Changes to a nanobody against a DUF4259 domain-containing protein

A glutamate on a helix of the target, a DUF4259 domain-containing protein from unclassified Bacteroidota, meets both side chains and backbone of the nanobody's CDR2 loop. Around it, acidic residues mingle with nonpolar ones.

The target sequence is: MTNSTFSNFESETTATFTEDLIVNGYGLIAIALETIIDDAENADIISCEEALLSSEIIAAATGNPAHDFPGDLLEWMHTHIPQGSAEHANLLEMREKAADAIDNIVTNSELRELWEDTNSFSEWFDAQVALQKRILE

The starting nanobody is: QVQLQESGGGLVQPGGSLRLSCAASGDISSIRAMGWYRQSPGKQRELVATITRGGTTFHVYSVKGRFTISRENAKNAWYLQMNSLKPEDTGVYYCHAVLRGYIQSWGQGTQVTVSS

The predicted pose of the binder on its target:
Amino acid sequence: MTNSTFSNFESETTATFTEDLIVNGYGLIAIALETIIDDAENADIISCEEALLSSEIIAAATGNPAHDFPGDLLEWMHTHIPQGSAEHANLLEMREKAADAIDNIVTNSELRELWEDTNSFSEWFDAQVALQKRILE
Amino acid sequence: QVQLQESGGGLVQPGGSLRLSCAASGDISSIRAMGWYRQSPGKQRELVATITRGGTTFHVYSVKGRFTISRENAKNAWYLQMNSLKPEDTGVYYCHAVLRGYIQSWGQGTQVTVSS
Repeated sequence: MTNSTFSNFESETTATFTEDLIVNGYGLIAIALETIIDDAENADIISCEEALLSSEIIAAATGNPAHDFPGDLLEWMHTHIPQGSAEHANLLEMREKAADAIDNIVTNSELRELWEDTNSFSEWFDAQVALQKRILE
Repeated sequence: QVQLQESGGGLVQPGGSLRLSCAASGDISSIRAMGWYRQSPGKQRELVATITRGGTTFHVYSVKGRFTISRENAKNAWYLQMNSLKPEDTGVYYCHAVLRGYIQSWGQGTQVTVSS
């Protein structure tokens, strides 16, 4: 039984992006996804990681958080994106963009190229497919 | 650093239109994205719309179909076209820039008042 579980939250980008959400607000989630929609092929690795982290937050907003979703990010969401708020509804409106960003990242991106050169490519790829399903279900 | 200056606010009747402008100066090449936010009396500042350097946009649900964010590259200017204005759109509207390195810049705000 394989038990090597990839997590989008293990990159150093997680801490930096969380700090940025505190400072700039949840509009950064829209910006992260839009950046990939503009041009995933030429986006740097950090931009791709920000879009995947943004997608994880949207999955959590739909009620489907990753089991390893960081507690400090959950607290930020409870404070700034509470259920029933306009902010929460606006995150749900981003679900289609998040799914598109994931498709673009897994199809053709610098982040995909990075993972293709590792023995963990299949785990990374499957994690992103599962993430997309969690956003859309 | 980037400096932002909003203009175009004012008093308008329900159903009317306004166009807000945001002019940017300074290190323009460092801008990753721009946004419009608004703040009603007694409430926290809320997102209205975003646009990236590449032109992809997002509009919050309460303004979708009525407001349009846009940019004019030649003028280093960003706009918010506001149509079908409602009293609940009343507030101070802020231009917001997100820069590389996650530095942000805010304008000083322009008042929009929608009242009979």

All structures and binding outcomes here come from computation, not experiment. Numbering runs sequentially along each chain rather than following an antibody scheme. Every change is in the nanobody, and each mutant is compared with the parent sequence, the best design up to that point.

What does p.Gly54Pro do in CDR2? It is predicted to be severely damaging. The Gly54 backbone hydrogen-bonds to target Asp38, whereas the mutant cannot be placed reliably on the target. Proline lacks an amide hydrogen and restricts the backbone, either of which could disrupt this bond.

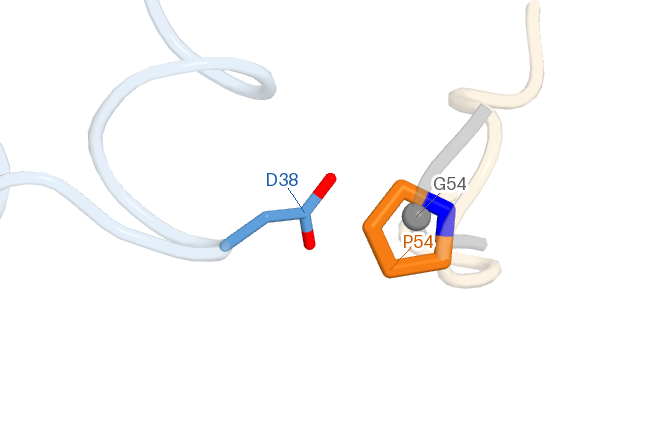
The p.Gly54Pro site, with the old residue in gray, the new in orange and target Asp38 in blue. Throughout, dashed lines are the polar contacts of just the one model drawn; the text counts only contacts that most of the models share.

How does p.Gly54Lys + p.His96Tyr fare, spanning CDR2 and CDR3? The pair is predicted to be highly damaging. Gly54 bonds to target Asp38 while His96 has no consistent partner, and the mutant yields no dependable binding arrangement. Lysine's charge might seem to suit an aspartate, but the loop may need glycine's flexibility; neither change is isolated.

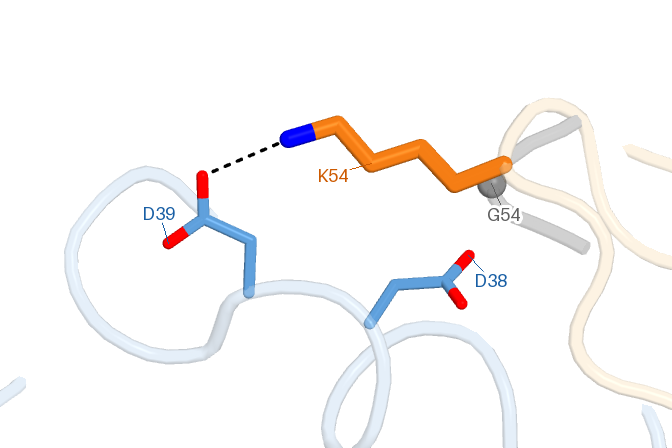
The p.Gly54Lys change beside target Asp38 and Asp39.

What follows from p.Thr50Ile in CDR2? The prediction is that it is damaging. Threonine touches target Ile31 and hydrogen-bonds to target Glu34. Isoleucine touches target Gly27 and Ile31 but has no hydroxyl, and the nanobody's Phe58 also loses its backbone bond to that glutamate. Added nonpolar contact apparently cannot repay the lost bonds.

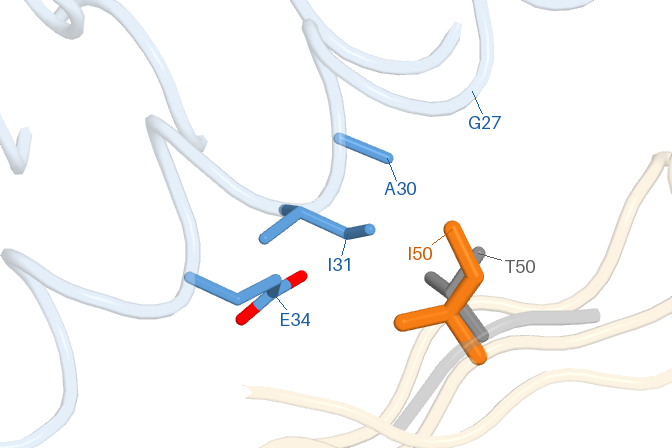
The p.Thr50Ile change among target Gly27, Ala30, Ile31 and Glu34.

How does CDR2 respond to p.Gly54Asn + p.Thr56Leu? Together they are predicted to be severely damaging. Both original residues hydrogen-bond to target Asp38, and Thr56 also rests against target Glu34 and Ile37. No trustworthy complex emerges for the mutant, perhaps because bonding around the aspartate is disturbed, though either change could be responsible.

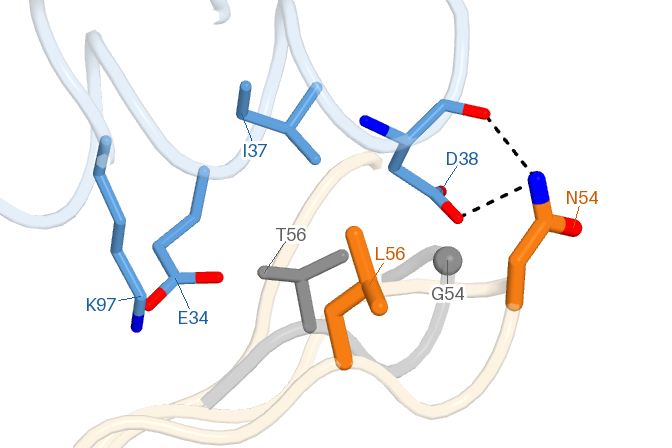
The p.Gly54Asn + p.Thr56Leu changes with target Glu34, Ile37, Asp38 and Lys97.

What about p.Ala33Leu + p.Thr50His, in CDR1 and CDR2? This mutant is predicted to be strongly damaging. Ala33 and Thr50 both lie against target Ile31, with Thr50 also bonding to target Glu34. The mutant has no reliable placement, suggesting that one or both larger side chains crowd the helix.

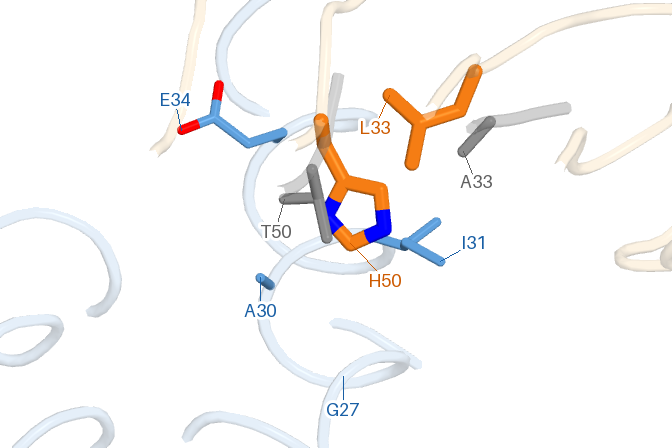
The p.Ala33Leu + p.Thr50His changes facing target Gly27, Ala30, Ile31 and Glu34.

What is the effect of p.Arg32Lys in CDR1? It is predicted to be tolerated, leaving the design essentially level, and is not carried forward. Lysine keeps arginine's salt bridge to target Glu50, so either positive side chain appears to serve.

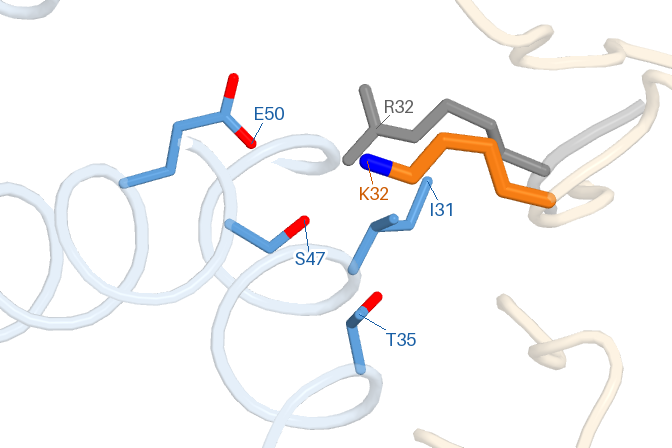
The p.Arg32Lys change near target Ile31, Thr35, Ser47 and Glu50.

How does p.Phe58Met fare in CDR2? Methionine is predicted to be damaging. The phenyl ring lies against target Ala30, Asn90 and Met94; methionine keeps only the alanine contact, along with the backbone bond to target Glu34. A flexible chain probably covers this patch less fully than a flat ring.

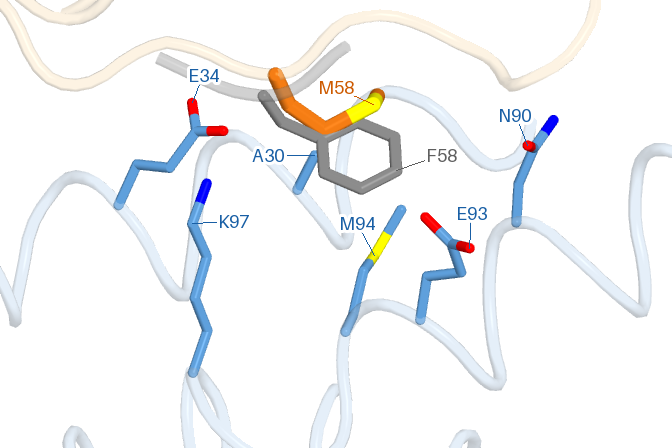
The p.Phe58Met change with target Ala30, Glu34, Asn90 and Met94.

What does p.Phe58Gln do at the same position? It is predicted to be severely damaging. Where phenylalanine reaches target Ala30, Asn90 and Met94, glutamine gives no credible docked structure. Its polar amide is presumably a poor substitute on this partly nonpolar surface.

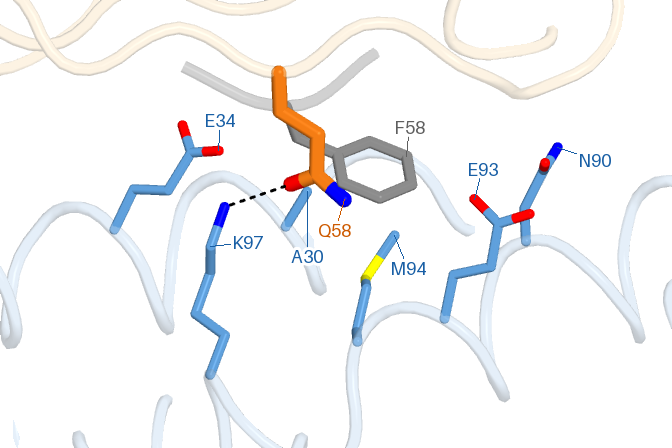
The p.Phe58Gln change with target Ala30, Glu34, Asn90 and Met94.

How does CDR3 respond to p.Tyr102Arg? The change is predicted to be strongly advantageous, and it enters the parent sequence. Tyrosine touches target Thr16, Asp20 and Glu50, hydrogen-bonding to the last. Arginine gives up the glutamate, keeps the other contacts and forms a salt bridge with target Asp20. Positive charge likely suits this acidic region.

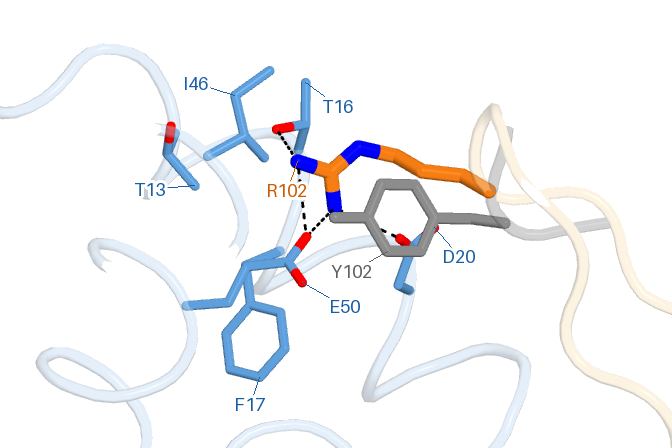
The p.Tyr102Arg change near target Thr16, Asp20 and Glu50.

What comes of p.Thr52Ser + p.Gly101Arg, in CDR2 and CDR3? The pair is predicted to be advantageous, and both changes are carried forward. Ser52 keeps threonine's contact with target Glu34 and hydrogen bond to target Asp38, adding a backbone bond to the glutamate. Gly101 has no steady partner, and Arg101 only grazes target Thr16, Asp20 and Ile46. Meanwhile, the nanobody's Arg102 trades its salt bridge with target Asp20 for a backbone hydrogen bond. Neither change can be credited alone.

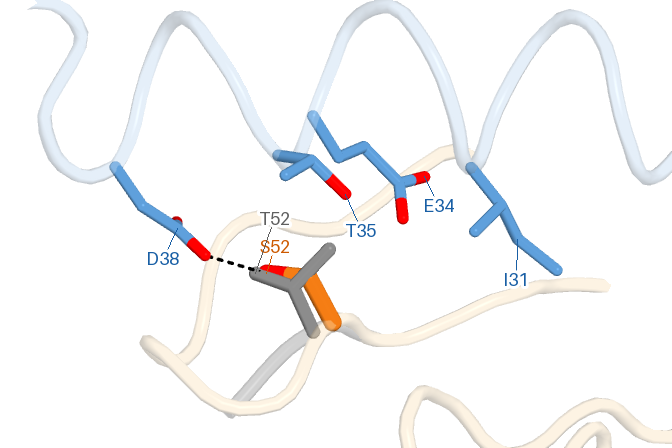
The p.Thr52Ser change beside target Ile31, Glu34, Thr35 and Asp38.

How does p.Arg53Ser + p.Thr56Ser fare in CDR2? It is predicted to be highly damaging. Position 53 merely brushes target Asp38 with either residue. Ser56 retains the bonds to that aspartate but loses target Ile37, plausibly for want of threonine's methyl group. The nanobody's Ser52 and Arg102 also lose backbone bonds to the target. Removing a positive charge near an acidic surface may contribute too.

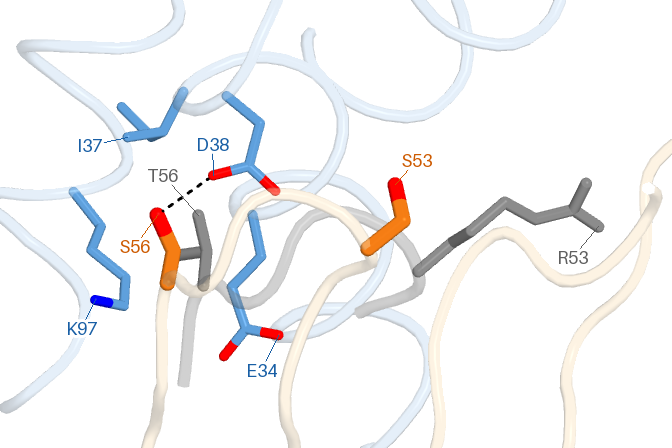
The p.Arg53Ser + p.Thr56Ser changes with target Glu34, Ile37, Asp38 and Lys97.

What does p.Gln104Asn do in CDR3? Predicted to be advantageous, it joins the parent sequence. Glutamine touches target Val23 and bonds to its backbone, whereas asparagine hydrogen-bonds to target Asn24, which the nanobody's His96 now also touches. The shorter amide may let the loop settle closer there.

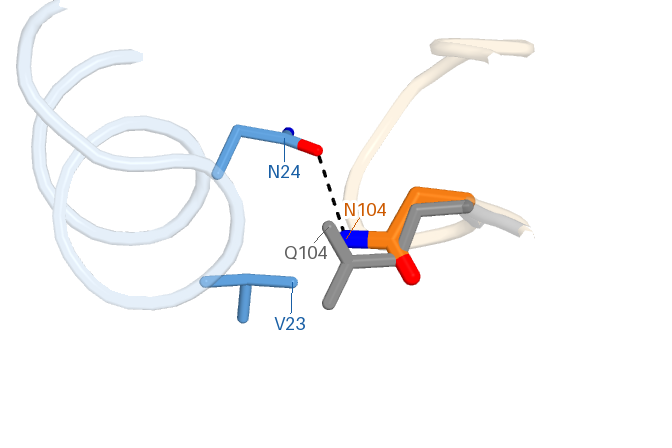
The p.Gln104Asn change next to target Val23 and Asn24.

What is the effect of p.Phe58Leu in CDR2? Leucine is predicted to be severely damaging. In the parent sequence, Phe58 spans target Ala30, Asn90, Glu93 and Met94, but the mutant finds no convincing position on the target. Nonpolar character alone seems insufficient without the ring's shape and reach.

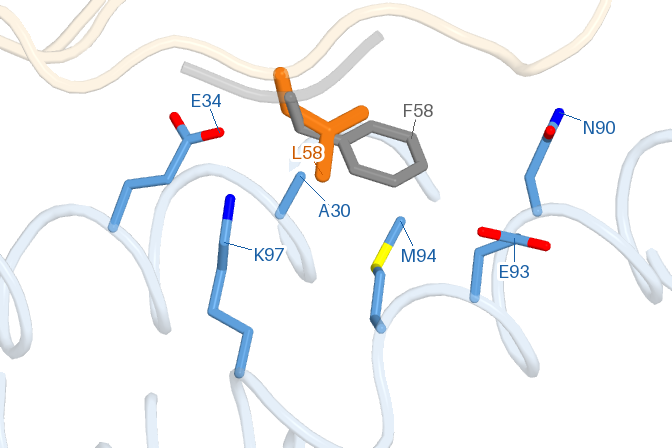
The p.Phe58Leu change with target Ala30, Asn90, Glu93 and Met94.

How does CDR2 respond to p.Ser52Gly? This is predicted to be damaging. Glycine keeps the backbone bond to target Glu34 but loses serine's packing there and its hydrogen bond to target Asp38. Elsewhere, contacts with target Glu93 and Asn24 drop away. The small hydroxyl side chain probably helps seat the loop.

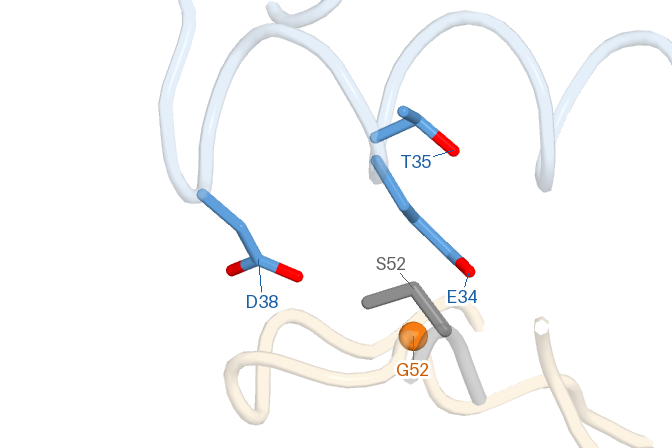
The p.Ser52Gly change beside target Glu34, Thr35 and Asp38.

What about p.Ile51Val + p.Phe58Tyr, both in CDR2? The combination is predicted to be strongly damaging. Position 51 scarcely reaches target Glu34 either way. Tyr58 keeps target Ala30 and Met94 and bonds to the backbone of target Asn90, but no longer nestles against that residue or target Glu93. The nanobody's Glu46 also approaches the like-charged target Glu87. The added hydroxyl may displace the ring, although the valine cannot be excluded as a cause.

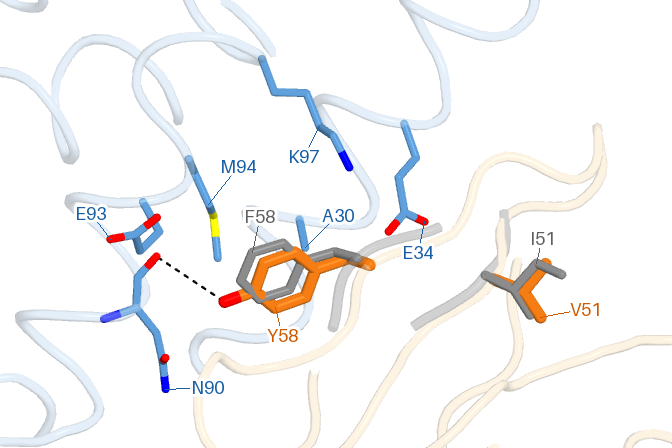
The p.Ile51Val + p.Phe58Tyr changes with target Ala30, Glu34, Asn90, Glu93 and Met94.

How does p.Thr50Ile fare in the current parent sequence? Here it is predicted to be severely damaging. Isoleucine again touches target Gly27 and Ile31 while forfeiting the bond to target Glu34. This time the nanobody shifts: its Arg32 pairs with target Asp20 instead of Glu50, and its Ala33 leaves target Ile31. Threonine's hydroxyl may help hold the interface in register.

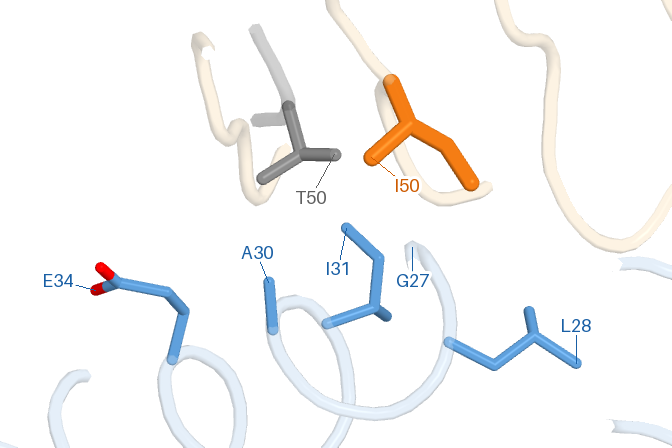
The p.Thr50Ile change among target Gly27, Leu28, Ala30, Ile31 and Glu34.

What follows from p.Ala33Pro in CDR1? Proline is predicted to be highly damaging. Like alanine, it touches target Ile31, so the local contact does not explain the result. The effect may be indirect: the nanobody's Ser52 and Thr56 lose backbone bonds to the target, Thr56 leaves target Ile37, and nanobody Glu46 nears target Glu87.

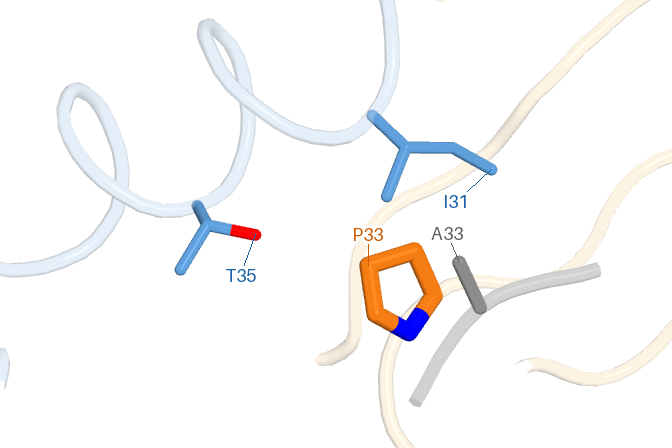
The p.Ala33Pro change beside target Ile31 and Thr35.

What comes of p.Gly55Leu + p.Phe58Asn in CDR2? The mutant is predicted to be strongly damaging. Position 55 only skims target Asp38, before and after. Asn58 keeps target Ala30 and the backbone bond to target Glu34 and gains a hydrogen bond to target Lys97, but abandons target Asn90, Glu93 and Met94. Losing the ring is a plausible cause, though the leucine may contribute.

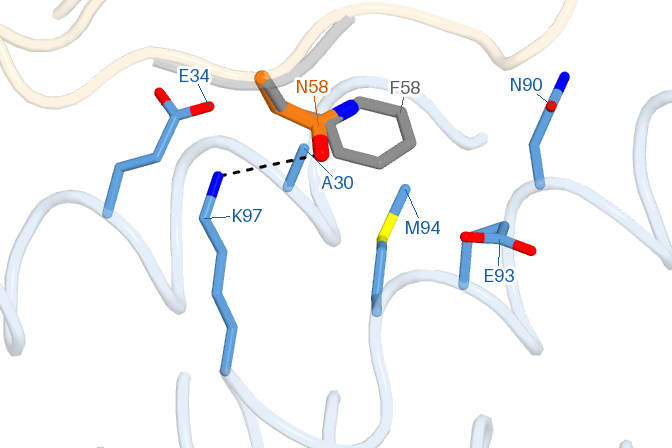
The p.Phe58Asn change with target Ala30, Glu34, Asn90, Glu93, Met94 and Lys97.

The best design overall carries p.Thr52Ser + p.Gly101Arg + p.Tyr102Arg + p.Gln104Asn. It is predicted to be far better than the start, with a confidently modelled interface.

Its sequence is: QVQLQESGGGLVQPGGSLRLSCAASGDISSIRAMGWYRQSPGKQRELVATISRGGTTFHVYSVKGRFTISRENAKNAWYLQMNSLKPEDTGVYYCHAVLRRRINSWGQGTQVTVSS

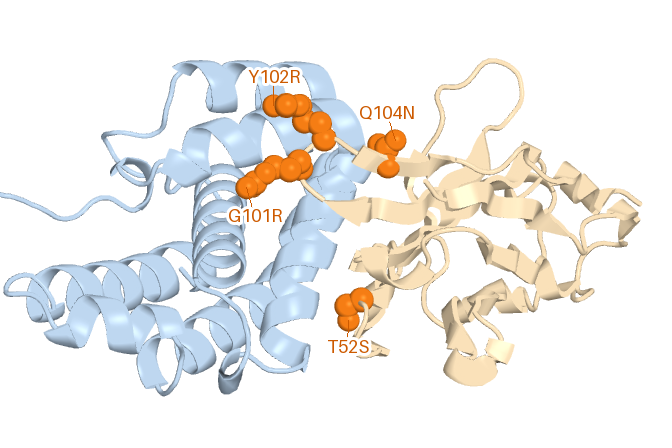
The whole final complex, with the target pale blue, the nanobody pale orange and the changed side chains as orange spheres.

Against this target, the predictions favor a CDR2 that hydrogen-bonds to target Glu34 and Asp38 through small residues: Thr50, Ser52, Gly54 and Thr56. They favor compact Ala33 against target Ile31, and Phe58 across target Ala30, Asn90, Glu93 and Met94. Arginine or lysine at nanobody position 32 suits target Glu50, Asn104 suits target Asn24, and Arg102 suits the acidic stretch, where it ends up salt-bridged to target Glu19 and backbone-bonded to target Asp20. The predictions disfavor proline at nanobody positions 33 and 54, removing the hydroxyl at 50 or 52, and every tested replacement of Phe58. Judging only from paired changes, they also argue against larger side chains at 33 and 54 and against replacing Thr56.